# Fitting a helical minibinder to the loops of slr1840

A glutamate projects from a loop of slr1840, an uncharacterized protein from Synechocystis sp., and in the starting complex it faced two helices of a 109-residue minibinder. All the structures and outcomes described here were computed from models of the interface, and none was measured.

The target sequence, which may be one domain of the protein: MRQILIAPDSFKGTLSAGEVCQIALDVLAPEFDCVAHPLADGGEGTLEAIANNLDGQWQTVRVQGPLPDQTVDACYLWLPQEETAVIEMARASGLPLVPVGEHNPEIATSYGTGELITHAARRGAKQIQLAIGGSATNDAGLGLLMALGWQFLDSQGQSVGWGGQALGKVAEIIPPVLNAFPQVTVLCDVTNPFYGANGAAQVYAPQKGADPAMVQRLDQGLRHFARVVREFDGFEINFPRAGAAGGMGGGVAWALETKIESGFTAIAKLTQLEQAMAGCDLVITGEGCFDHQSPQGKVVGGVLELAKKINKPAIIVAGQCQLSQTVLPNVLKIFSLVGPDMPLEKALQHPQTALKKRLVQVKQYLIQSQN

The starting binder: SDEVTELAIQIHYLAKFIFYIANYLKKRGDKDAADKLRELAPRIYDLAEKFEETGNPEYLKQVAELVEEVAELIDEILEMAEKTGDPTLAKFAESWAEFIEELAEGLEK

Predicted complex (target, then binder):
Amino acid sequence: MRQILIAPDSFKGTLSAGEVCQIALDVLAPEFDCVAHPLADGGEGTLEAIANNLDGQWQTVRVQGPLPDQTVDACYLWLPQEETAVIEMARASGLPLVPVGEHNPEIATSYGTGELITHAARRGAKQIQLAIGGSATNDAGLGLLMALGWQFLDSQGQSVGWGGQALGKVAEIIPPVLNAFPQVTVLCDVTNPFYGANGAAQVYAPQKGADPAMVQRLDQGLRHFARVVREFDGFEINFPRAGAAGGMGGGVAWALETKIESGFTAIAKLTQLEQAMAGCDLVITGEGCFDHQSPQGKVVGGVLELAKKINKPAIIVAGQCQLSQTVLPNVLKIFSLVGPDMPLEKALQHPQTALKKRLVQVKQYLIQSQN
Amino acid sequence: SDEVTELAIQIHYLAKFIFYIANYLKKRGDKDAADKLRELAPRIYDLAEKFEETGNPEYLKQVAELVEEVAELIDEILEMAEKTGDPTLAKFAESWAEFIEELAEGLEK
């Protein structure tokens, strides 16, 4: 046994991917040569996972928050060797920035995310990786685009203003006059269209504070905006994934010619996961999954698919595991933090202890299987 | 390449501006100028897409020919703006004339 790649997702709510890696190093490193490669899927912890793998410079910018009278200090990761900025929308325009009683996607704006993009472009970015999870907004990226110089005017020639309430007012679109601009890639894993029964408003606006009447107004605003865009240049904005982040996926695809990638794929490419895995004999991956989520998360699934592709054996460590061993031919064994000796309540209260206990069992398994 | 992607993005922005000006002229009642621009914009956009996909400089040559046609229309639009006293149209035409000159220089690479 020579080298083990430790490539986990965070155990969301309990342990960061970096903390999982450190515990695994502490348990396994005396007997095995371990390499930490913490991962994320484009949501929480994405910038930190990338910063653990690459030399980056944190940039802190005072920007517009989600509420009109709110400013926030938001950070993004600048990667000078890659000429790339990694931006999490949620740090400027995210739901956690809004007090619970003030959640309102009709007024929340994405303007601050546009300000981060502007800062990154002036910094010299040629490429921007934009993670759009956790947004407070349903404005189709109008705020973001306004920060970049786009104007959206009503029938009286006045700015439509910010928020989801502005969408239905748009009568005229004025693009920026001149702009050299980096290539923007949106990190997106949902497939929802822009509007309709499965659209941004119907599916996601309730968790952002919309009551049923507001959901209907927001959906009608998205439909109206889609019509105005079609009249403007013929672009059909209601495509799969366009509804992500309150219509941001569609708005920026139309306006900025964005590429869309899954969060895991983008992070794996940027951190060179395939190269790291090729240099190892075994991969250990894992995720929290304490409340019976999908049988596999996007990180675990992506790591396993890559491990299969390059013929590397894998071990899975998860909070609770619902995977069937019969469908995972390159997986040697699956270890669940929760079990008879570690009930769910104790695992949630003491996640480091639960993980350490299972990693000791992983170590014992690996030593025995060498014989 | 990165250079191909950067140039293609610039050409896509030109097409969006042409759509905007065409829509503005249509609202003014300048149907002939609006129709000419609305015909050009999709052709420029399509060529930018093909250039981005292939890297083939022959598509840039075709874009350059269309850009010359746009430049002539922009000059006509600027004269129209000065004669009719539309300062908004004049500002847009001047700003985009500068952008078109910069793009034409880039296309010669």

That glutamate, target E257, lay against binder H12 and formed a hydrogen bond with binder Y45. Along the binder's first helix, I9 rested on target Q183, K16 made a salt bridge with target D233, and Y20 covered target I174, P175 and F232. From the fourth helix, F99 reached target L178, in a loop running from P175 to F181.

## Around target F232 and E257

The first trial mutated the binder's second helix. With R38K, the binder ended up with about the same predicted binding as before. R38 had only grazed target E231 and F232, and lysine made no lasting contact, so the swap apparently put little at stake. The starting design stayed in place.

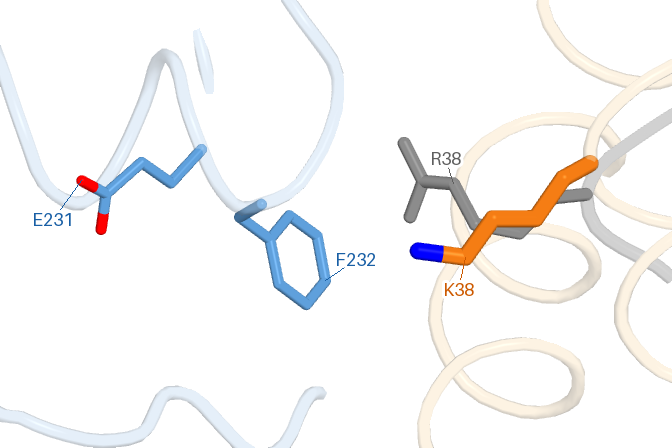
Binder R38K near target E231 and F232, with the old side chain gray, the new one orange and target residues blue. Dashes in these pictures mark polar contacts in a single prediction; only those that persist from model to model count as bonds in the text.

Against the target, the H12Q and F99L form was predicted to perform worse than the starting design. Binder H12 had leaned on target E257 and F99 on target L178, but the variant could not be placed reliably. Losing either ring may have mattered, and both mutations were discarded.

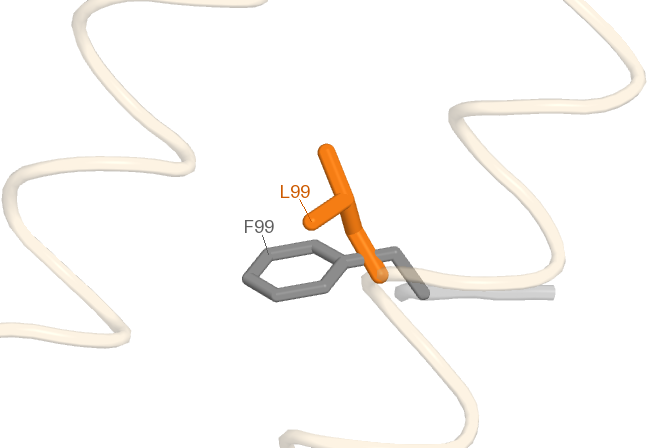
Binder F99L, with the old binder laid onto the new pose and no target residue close enough to draw.

The F19Y and W96F variant brought no predicted gain and no loss. Binder F19 had sat against target F232 and D233, whereas Y19, in a different pose, had no steady partner. Position 96 had none before or after. An unchanged outcome can thus hide a changed arrangement. Neither mutation was kept.

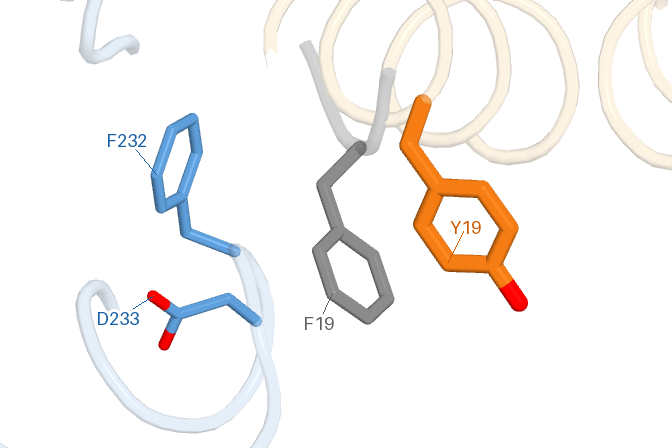
Binder F19Y beside target F232 and D233.

Introduced together, H12R and W96L were an improvement for predicted binding and gave a new best design so far. Where histidine had simply touched target E257, R12 formed a salt bridge, as suits a longer, reliably positive side chain. Binder L96 brushed target L178, where tryptophan had made no stable contact. The pose also shifted, bringing binder F17 onto L178 and breaking the bridge from K16 to target D233. The new charge pair is a plausible cause, but the trial did not separate the two mutations.

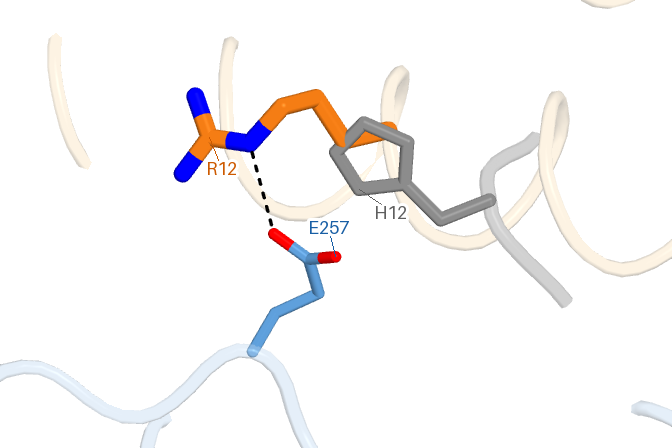
Binder H12R beside target E257.

## Target Q183 and the loop leading to it

I9K likely disfavored complex formation, by a large margin, and was rejected. On the first helix, isoleucine had nestled against target Q183, while the lysine variant had no dependable pose. This spot probably prefers a compact nonpolar side chain, and nearby target K259 may have repelled the added charge.

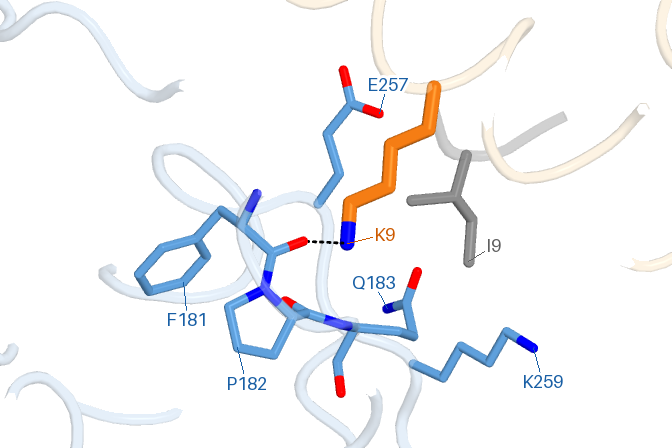
Binder I9K among target F181, P182, Q183, E257 and K259.

As for S95Y, the binder ended up binding worse in the model, so serine stayed. From the fourth helix, S95 had fitted against target L178 and hydrogen-bonded to its backbone. Tyrosine lay on target V177 instead, and the shifted pose cost binder F17 its contact with L178. The ring may have been too bulky for the close approach that serine allowed.

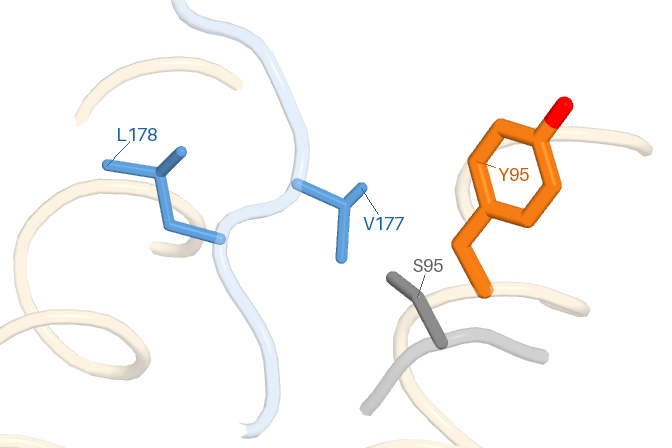
Binder S95Y beside target V177 and L178.

The F92I form was predicted to perform far better against the target than the best design so far, and replaced it. F92, also on the fourth helix, had skimmed target P175, P176 and V177, while isoleucine made no persistent contact. The residue's own contacts therefore do not explain the gain. Removing the ring may have let the binder settle differently: the pose moved, R12 came to rest on target E257, and K16 on target W150 and F232.

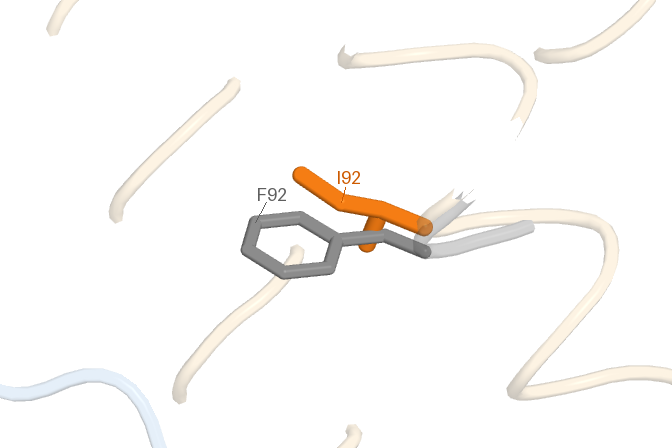
Binder F92I, with the old binder overlaid on the new pose and no target residue near enough to show.

## The patch at target I174 and P175

The Q10Y, Y20F and F99N variant was dropped, with far worse predicted binding. Binder Q10 had lightly touched target A180, and Y10 leaned on N179. F20 retained tyrosine's nonpolar partners, target I174, P175 and F232. N99 only grazed target V177 and L178, where phenylalanine had pressed against V177. The contacts just gained by binder R12 and K16 disappeared, which may explain the loss, although no single mutation can be blamed.

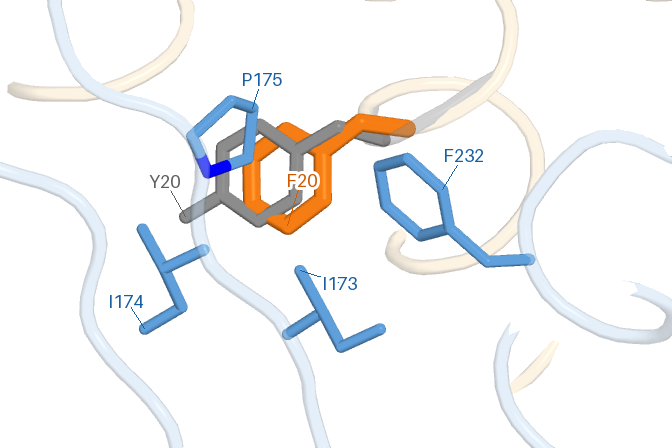
Binder Y20F against target I173, I174, P175 and F232.

Introduced into the binder, Y20G, Y45Q and E102L were a setback for modelled binding and were not kept. Glycine scarcely reached the patch Y20 had covered. Q45 gave up the hydrogen bond to target E257 for a faint touch on D233, and L102 replaced a hydrogen bond to target N179 with simple contact. Glycine both removes nonpolar surface and tends to loosen helices, making it a reasonable suspect, but the lost hydrogen bonds could also have contributed.

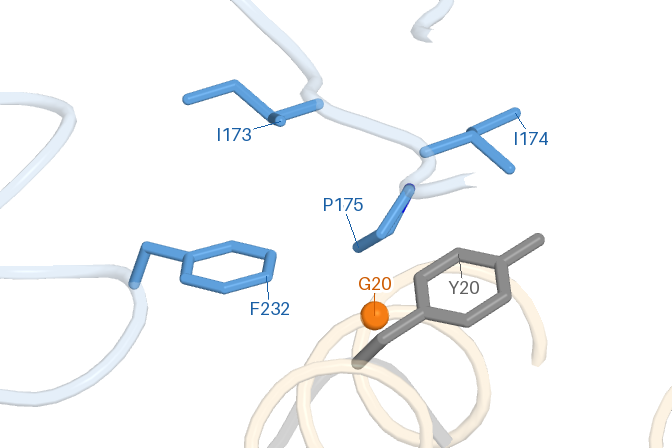
Binder Y20G facing target I173, I174, P175 and F232.

## Target E257 and the rim of the interface

Y45H, T88K and G106R likely favored complex formation slightly, and all were carried forward. On the second helix, H45 preserved the hydrogen bond to target E257 without lying against it as tyrosine had. Binder K88 came just within reach of target E172 and I174, where threonine had no regular partner, and position 106 remained without one. Binder R12 gained a hydrogen bond to the E257 backbone. That bond, or extra positive charge near acidic target residues, might account for the small gain, which belongs to the set as a whole.

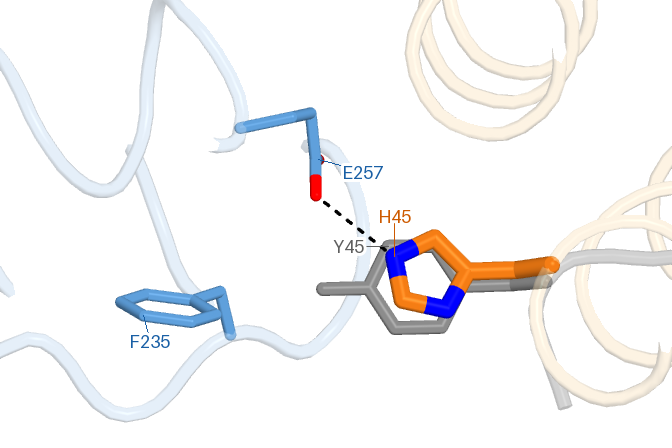
Binder Y45H near target F235 and E257.

## Around target V177

With F17V, the binder ended up with slightly better predicted binding, and this became the best design so far. Phenylalanine had spanned target P175 and V177, while valine touched only V177. Elsewhere on the first helix, I9 and Y13 gained contact with target F181, and Q10 hydrogen-bonded to the backbone of target N179. The smaller side chain seemingly let its neighbors fit the loop more closely.

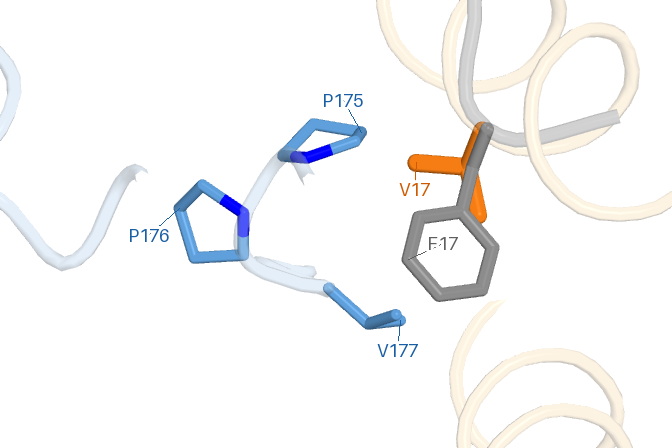
Binder F17V beside target P175, P176 and V177.

Against the target, the F99K form was computed to perform on a par with the best design so far, and was set aside. Lysine kept phenylalanine's contacts with target V177 and L178, presumably through its long hydrocarbon stem, but lost N179. Binder Q10 and E102 also lost their hydrogen bonds to N179, while R38 gained one to the backbone of target E231. In this setting, position 99 did not appear to need a ring.

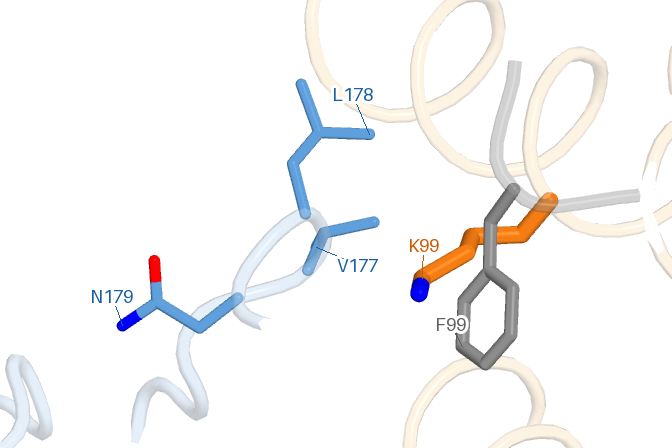
Binder F99K beside target V177, L178 and N179.

The L96M variant offered neither gain nor loss in expected binding, so leucine remained. Methionine settled onto target V177, which leucine had only brushed, but binder I9 and Y13 lost touch with target F181. The closer local fit may have been offset by losses along the first helix.

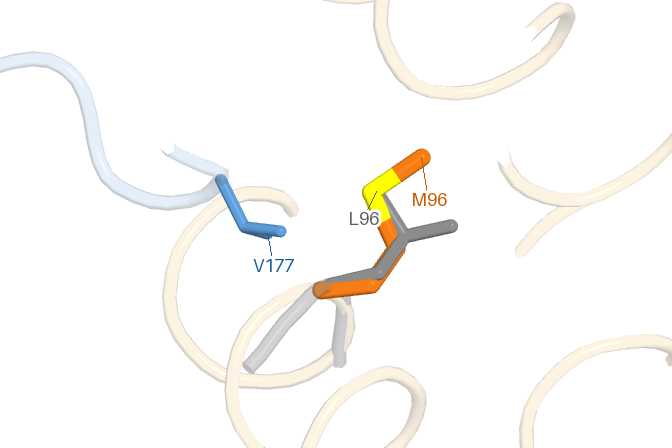
Binder L96M beside target V177.

## Between target D233 and E257

Introduced into this binder, H45R was a neutral change for predicted binding and was not adopted. Histidine had hydrogen-bonded to target E257, whereas arginine turned to target D233, making a salt bridge and a hydrogen bond to its backbone. Exchanging one acidic partner for another seems to have been an even trade.

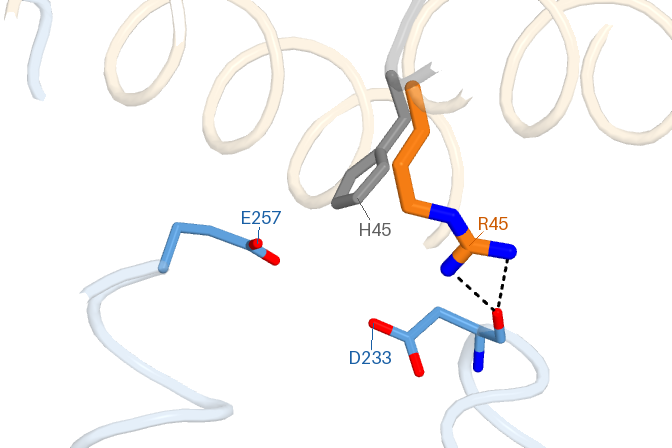
Binder H45R near target D233 and E257.

## What the target wants from a binder

The best design overall came from the F17V trial and carried H12R, F17V, Y45H, T88K, F92I, W96L and G106R. It was predicted to bind far better than the starting design, with a confidently modelled interface.

Its sequence: SDEVTELAIQIRYLAKVIFYIANYLKKRGDKDAADKLRELAPRIHDLAEKFEETGNPEYLKQVAELVEEVAELIDEILEMAEKTGDPKLAKIAESLAEFIEELAERLEK

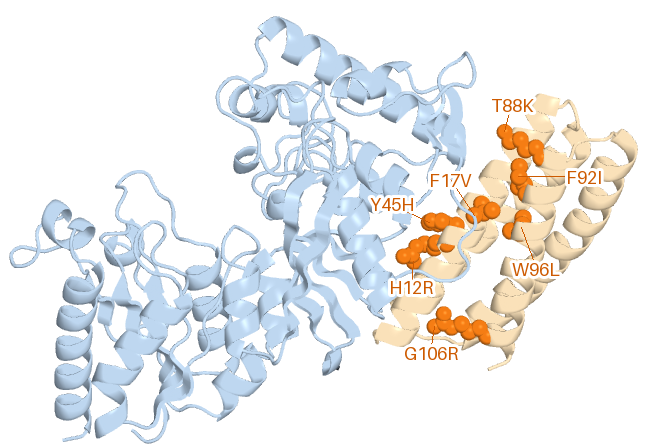
The whole final complex, with the target pale blue, the binder pale orange and side chains that differ from the start as orange spheres.

The predictions favored a binder whose first helix carried most of the interface, with positive side chains facing the target's acids. R12 paired with target E257, while K16 bridged D233 and E257 and lay against W150. Nonpolar and aromatic residues flanked them: I9 on target F181 and Q183, Y13 on W150 and F181, and Y20 on I174, P175 and F232. The case for K16 and Y13 rests on contacts, since neither was mutated, and Y20 was never changed alone.

On the second helix, position 45 suited a hydrogen-bonding side chain able to reach target E257 or D233, with histidine and arginine about equal. Facing the target's V177 loop, the models preferred modest sizes, namely valine at binder position 17, isoleucine at 92 and serine at 95. Position 96 accepted leucine or methionine, and 99 accepted phenylalanine or lysine.

The predictions argued against lysine at binder position 9 and against aromatic rings at 92, 95 and, more mildly, 17. They also suggested caution with any set of mutations that loosens the fit of R12, K16 or Y20 against the target.